User: The target is a metalloprotease from Actinomycetes, possibly a single domain of it.

Target sequence: MRVSVIRSGGFAGVERRGECDTASDPALRDLLDRVDLDGIPPPGRVPDRFVYEIDVDGRVTTVGEAELTGPLRALVRHVLGDPG

Starting minibinder: SVEDAQENADDFFYLVERKTKGGKFVASKAELKRMVRVAEVIIGFAEAGNLSEATISRAKSTRKRVVKEYNSR

Here is the predicted structure of the unmutated complex.
């Protein structure tokens, strides 16, 4: 199962990207088991907020900064990796 | 949130690094002006959100460098 994340927006307008695959990342499987991507409200049109595009095997969910909480934040942080 | 404020600060530092080569800015005057505005917002959030003193100090130092370059042009 391939998971990719693109974070966009913010005040600086810097885009961050990450990609992981459960075949080589057992922790990713555990994180995916804890998230529910259904029913997440779409982000508002707020130009200085972060927006996350989460792609799981081609199914794209767009999540706003305000909705990135709990297990979903943990998943996104894992896929994006540590900031350099 | 504090985490979002920190991510914004880190992005600003990255933006400045991307526009710097060999210690010199490779940014237009317009880009430098935008970077000053972003720095001012980031410093405000960092202070209000109680980000680390290291982050606040770095943001202020970085703003000072950008302002100096902007004024030199």

All structures and binding changes discussed here are computed predictions, not measurements.

What do D4->T in the binder's first helix and V41->L in its second do?

Reply: Predicted binding is stronger, and this becomes the working design. Binder D4 forms a salt bridge with target R73 but lies against the similarly charged E65. T4 gives up the bridge, avoids the repulsion and rests on target F50 and E65. L41 keeps valine's contact with target F11, which binder I42 now also reaches. Charge relief or fuller packing could explain the gain.

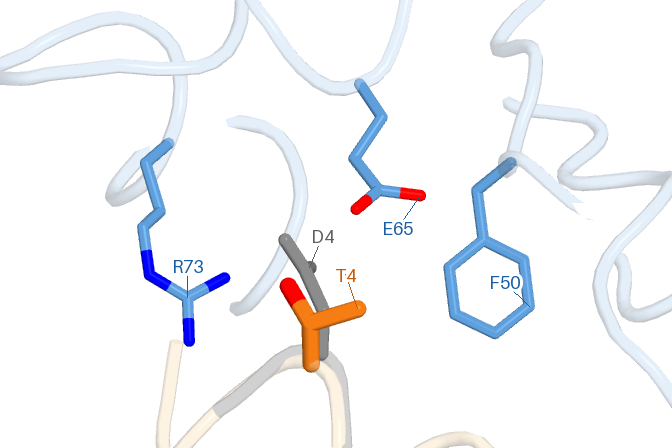
Binder D4->T near target F50, E65 and R73, with the old side chain gray, the new one orange and target residues blue. Throughout, dashed lines are the polar contacts of just the one model drawn; a bond that most other predictions lack is treated as absent in the text.

User: What about D11->E with L15->W, both in the first helix?

Reply: Predicted binding is much weaker, so neither is kept. Binder D11 pairs with target R7 and R16 and touches V14, while L15 sits against target A12. The variant has no reliable placement on the target. Since glutamate keeps the charge, its extra length or tryptophan's bulk may be responsible.

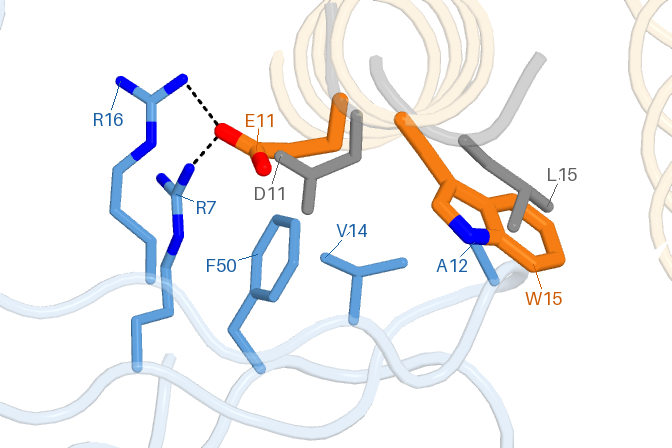
Binder D11->E and L15->W with target R7, A12, V14 and R16.

User: And N8->L with D11->V, in the same helix?

Reply: The pair makes predicted binding far weaker and is dropped. Binder N8 hydrogen-bonds to the backbone of target F11 and nestles against F11 and F50. Leucine's side chain cannot make that bond, nor can valine replace D11's salt bridges. Either loss could matter, though the modelled complex is too uncertain to tell.

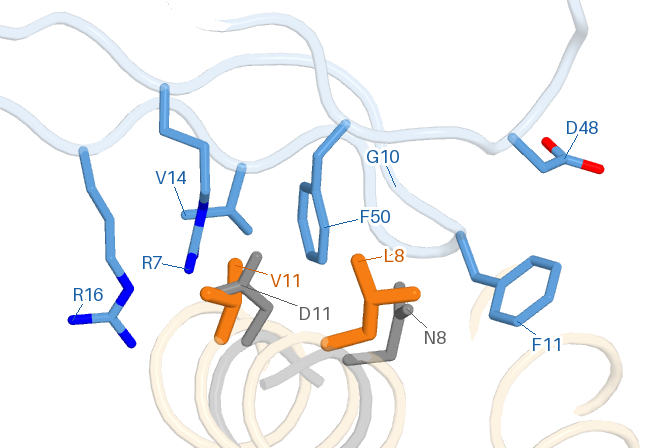
Binder N8->L and D11->V, laid onto the earlier design's pose, near target R7, F11, R16 and F50.

User: How do V38->W and I42->F fare in the second helix?

Reply: Binding is predicted to be much weaker, and the working design stands. Binder V38 touches target F11 and A12, and I42 also meets F11. With both enlarged, no dependable binding arrangement emerges. There may be too little room beside this target loop for two more aromatic side chains.

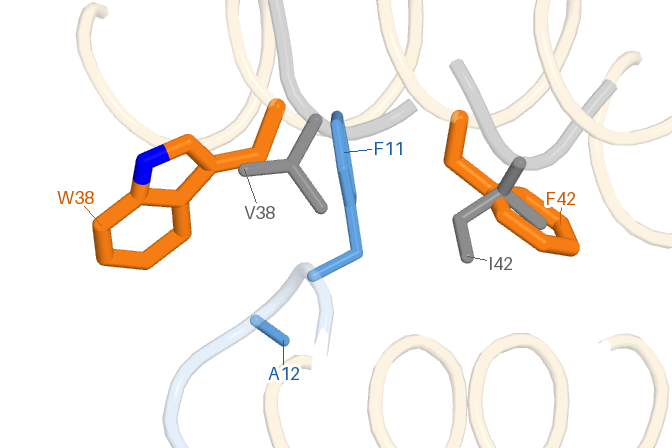
Binder V38->W and I42->F beside target F11 and A12.

User: What happens with D11->S and L41->F, one in each helix?

Reply: Much weaker predicted binding rules this pair out. Serine lacks the charge that binder D11 offers target R7 and R16, and phenylalanine may crowd target F11 where L41 fits. Both are inferences, since the variant's position on the target is unresolved.

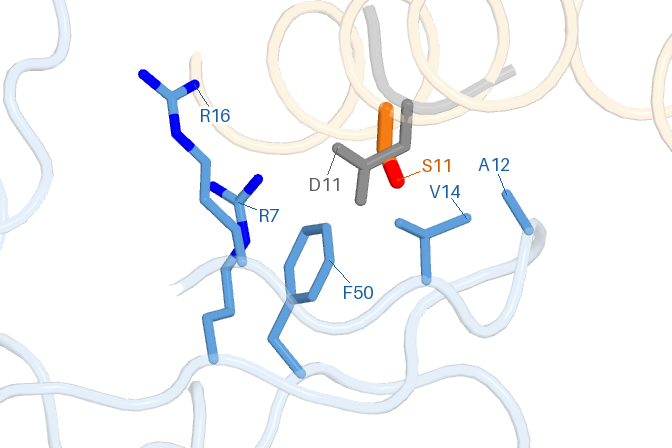
Binder D11->S near target R7, V14 and R16.

User: What about L15->M in the first helix and F45->Y in the second?

Reply: Predicted binding is about the same, so the working design keeps L15 and F45. Methionine, also hydrophobic, meets target A12 as leucine does. Binder F45 rests against target F11, whereas tyrosine only grazes it, hinting that this aromatic contact contributes little.

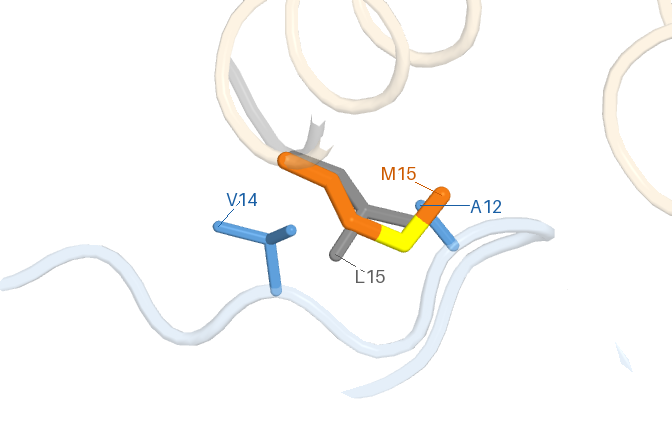
Binder L15->M beside target A12 and V14.

User: And I42->T alone, in the second helix?

Reply: This gives stronger predicted binding and is carried forward. Binder I42 lies against target F11, while the smaller, more polar threonine hardly reaches it. The gain belongs to this one change, but the contacts do not explain it.

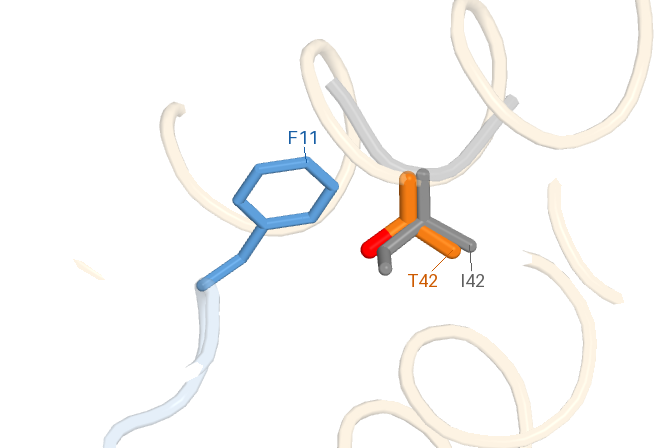
Binder I42->T next to target F11.

User: What do L15->D and R18->H do in the first helix?

Reply: They make predicted binding weaker and are set aside. Binder position 15 trades its contact with target A12 for one with V14. R18 only brushes target V14, and histidine makes no lasting contact. Binder E7 gains a contact with target R7. Placing a carboxylate against the nonpolar loop residues may be the cost, though R18->H could contribute.

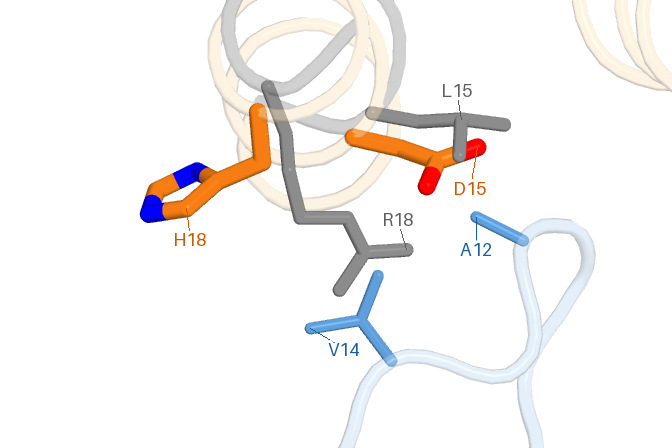
Binder L15->D and R18->H near target A12 and V14.

User: How about N8->F in the first helix with R34->V in the second?

Reply: Modelled binding is far weaker, so both are discarded. Binder N8 and R34 hydrogen-bond to the target backbone at F11 and A12, respectively. Neither replacement side chain can do so, and the variant cannot be placed with confidence. Losing those bonds to the loop is a plausible cause.

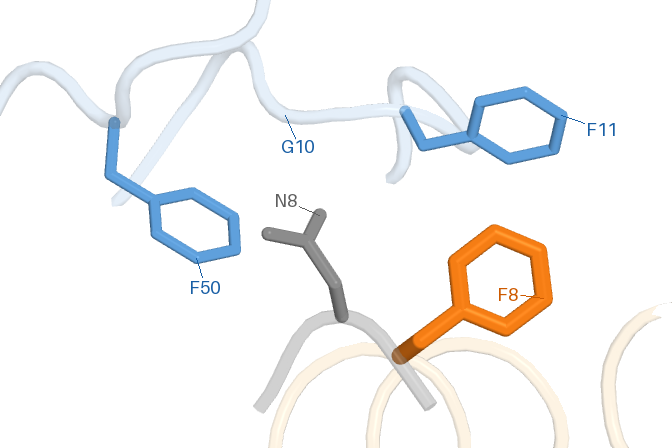
Binder N8->F among target G10, F11 and F50.

User: What follows from E7->D and Y14->I, both in the first helix?

Reply: Predicted binding comes out stronger, and both enter the working design. Like E7, binder D7 touches target F50 and sits near the negatively charged D82, but it adds a salt bridge to target R77. I14 preserves tyrosine's hydrophobic contact with target V14. The new bridge may explain the gain, although this round does not separate the changes.

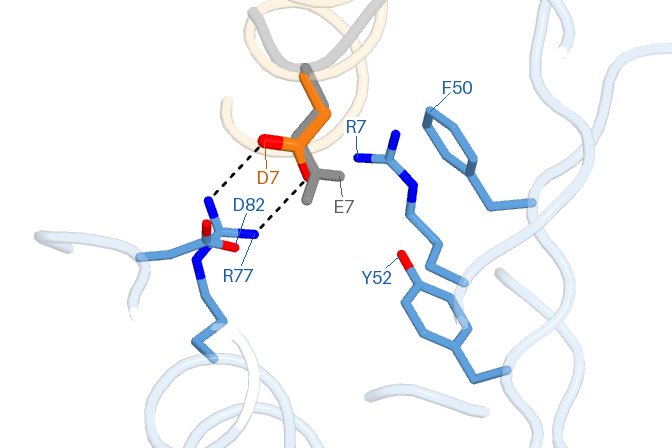
Binder E7->D with target R7, F50, R77 and D82.

User: And E3->D with D11->A, in that helix too?

Reply: The prediction is weaker binding, and neither stays. Binder D3 retains E3's contact with target R77 and adds a salt bridge to R73. A11, however, loses D11's bridge to target R7 and only skims A12 and V14. Binder D7 picks up a bridge to R7, apparently without making up for that loss.

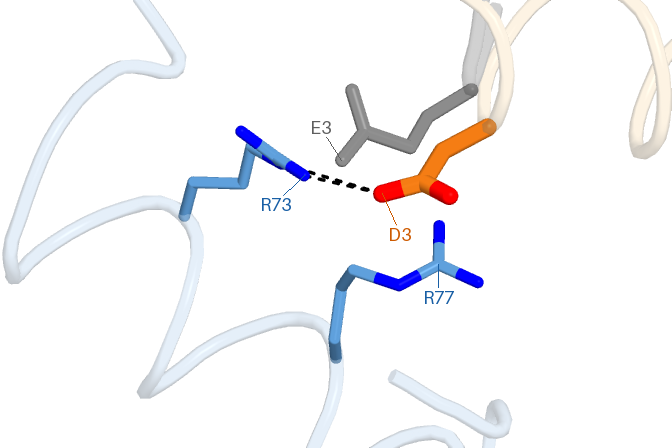
Binder E3->D near target R73 and R77.

User: What about L15->F and L41->Y, one per helix?

Reply: Binding is expected to be weaker, so both leucines remain. Binder F15 still meets target A12, Y41 still meets target F11, and binder D7 gains a salt bridge to target R7. These contacts do not account for the decline, though the rings may fit less well.

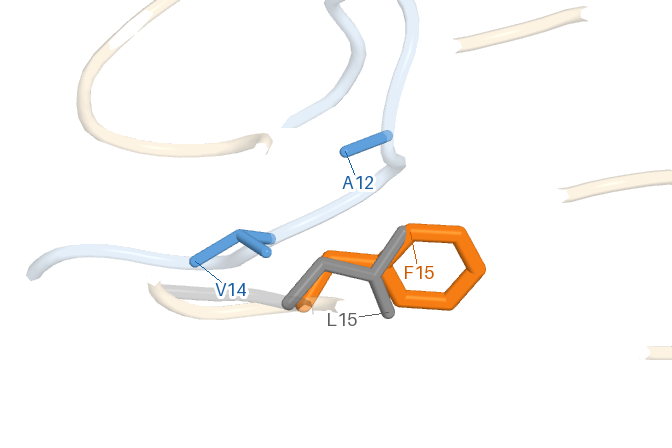
Binder L15->F beside target A12 and V14.

User: How do T4->I in the first helix and F45->A in the second fare?

Reply: Together they yield stronger predicted binding and join the working design. Binder I4 touches target F50 and E65 as threonine does, and its greater hydrophobic surface may suit F50 better. A45 still contacts target F11, suggesting that a ring is unnecessary there. Neither change can be credited alone.

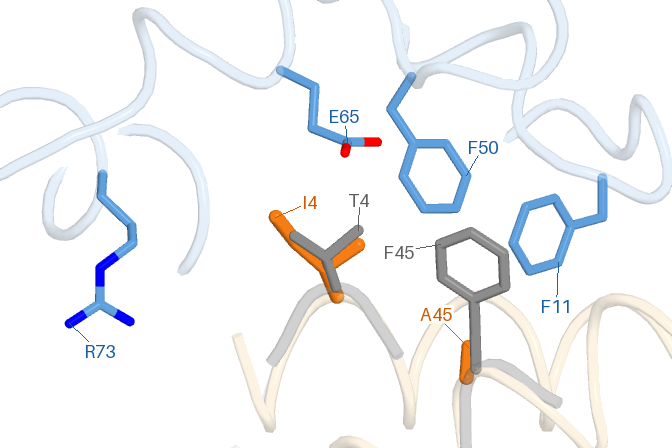
Binder T4->I and F45->A with target F11, F50 and E65.

User: What happens with I4->W and R18->M in the first helix?

Reply: Predicted binding becomes much weaker, and the pair is rejected. Binder W4 keeps isoleucine's contacts with target F50 and E65 and also reaches F11. M18, like arginine, scarcely meets target V14, while binder D7 gains a bridge to target R7. The contacts leave the drop unexplained, but tryptophan's bulk may strain the fit.

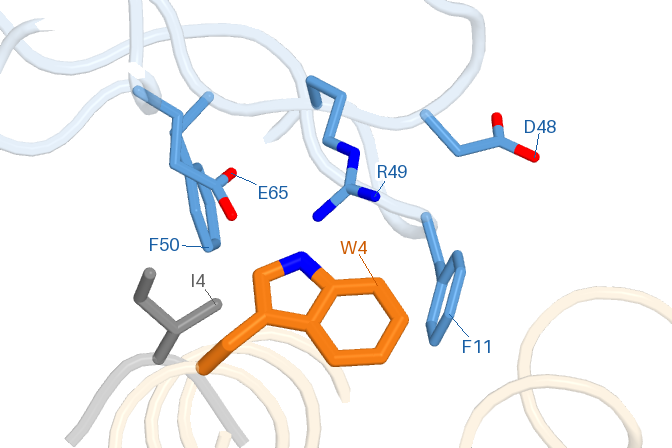
Binder I4->W among target F11, F50 and E65.

User: And N8->D in the first helix with R37->P in the second?

Reply: Far weaker binding is predicted, leaving the working design unchanged. The variant has no trustworthy bound position. Unlike binder N8, aspartate cannot donate a side-chain hydrogen bond, which may break the link to target F11's backbone. Proline removes binder R37's salt bridge with target D48 and may also distort the helix.

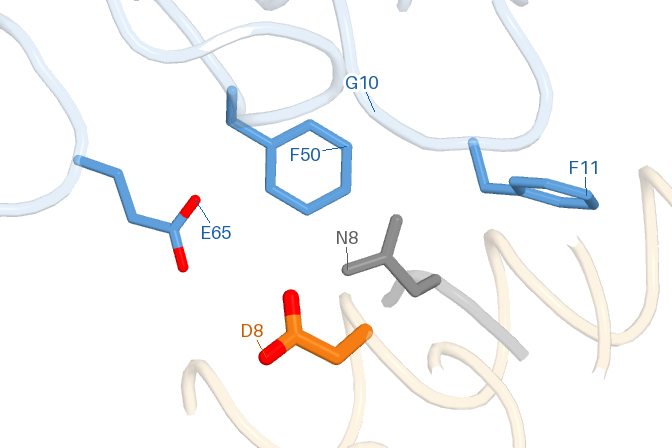
Binder N8->D near target G10, F11 and F50.

User: What do I4->T and N8->H do in the first helix?

Reply: Predicted binding is weaker, so I4 and N8 stay. Binder T4 keeps the contacts with target F50 and E65. H8 lies against target G10, F11 and F50 but lacks asparagine's backbone hydrogen bond, and the bridge from binder R37 to target D48 disappears. Those losses and the smaller side chain at position 4 could each contribute.

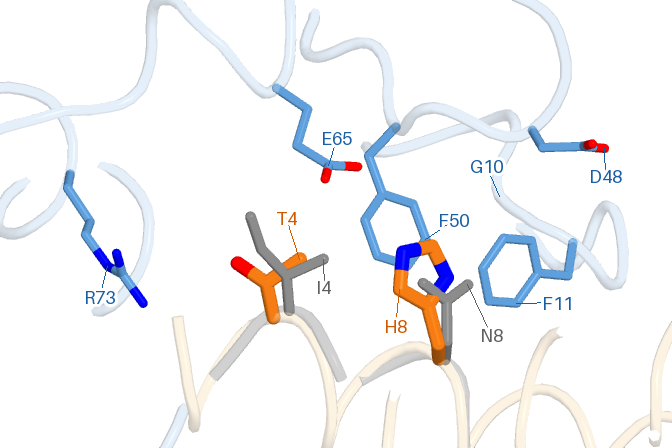
Binder I4->T and N8->H with target G10, F11, D48, F50 and E65.

User: Which design ranks best overall, and what does this target want from a binder?

Reply: The best is the working design from round 13, with far stronger predicted binding than the start and a confidently modelled interface. It carries D4->I, E7->D, Y14->I, V41->L, I42->T and F45->A.

Its sequence: SVEIAQDNADDFFILVERKTKGGKFVASKAELKRMVRVAELTIGAAEAGNLSEATISRAKSTRKRVVKEYNSR

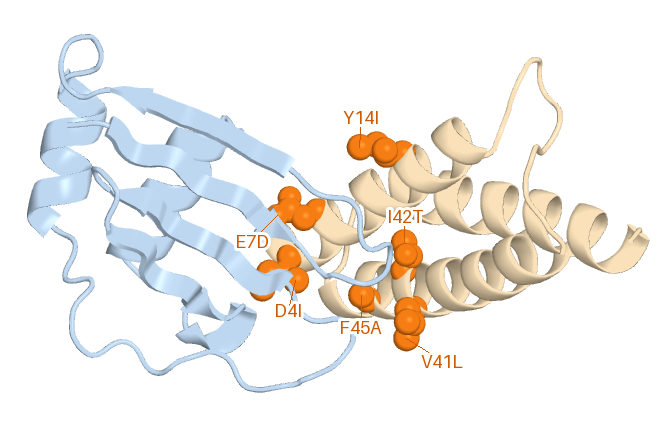
The whole final complex, with the target pale blue, the binder pale orange and side chains that differ from the start as orange spheres.

The predictions favor small to medium hydrophobic side chains around the target's loop: binder V38, L41 and A45 against target F11, binder L15 and V38 against A12, and binder I14 against V14. Binder position 4, beside target F50 and E65, appears to suit an uncharged, moderately sized residue such as isoleucine. At binder position 42, threonine is favored over isoleucine, the only preference isolated by a single change.

They also favor keeping binder N8 for its hydrogen bond to target F11's backbone and binder D11 for its salt bridge to target R7. Every variant replacing either has weaker predicted binding, though always alongside another change. Around these, binder E3, D7 and R37 supply complementary charges to target R73, R77 and D48, respectively.

With the same caution about paired changes, the predictions disfavor aromatic bulk at binder positions 4, 8, 15, 38, 41 and 42, an acid at 15, and proline at 37 in the second helix.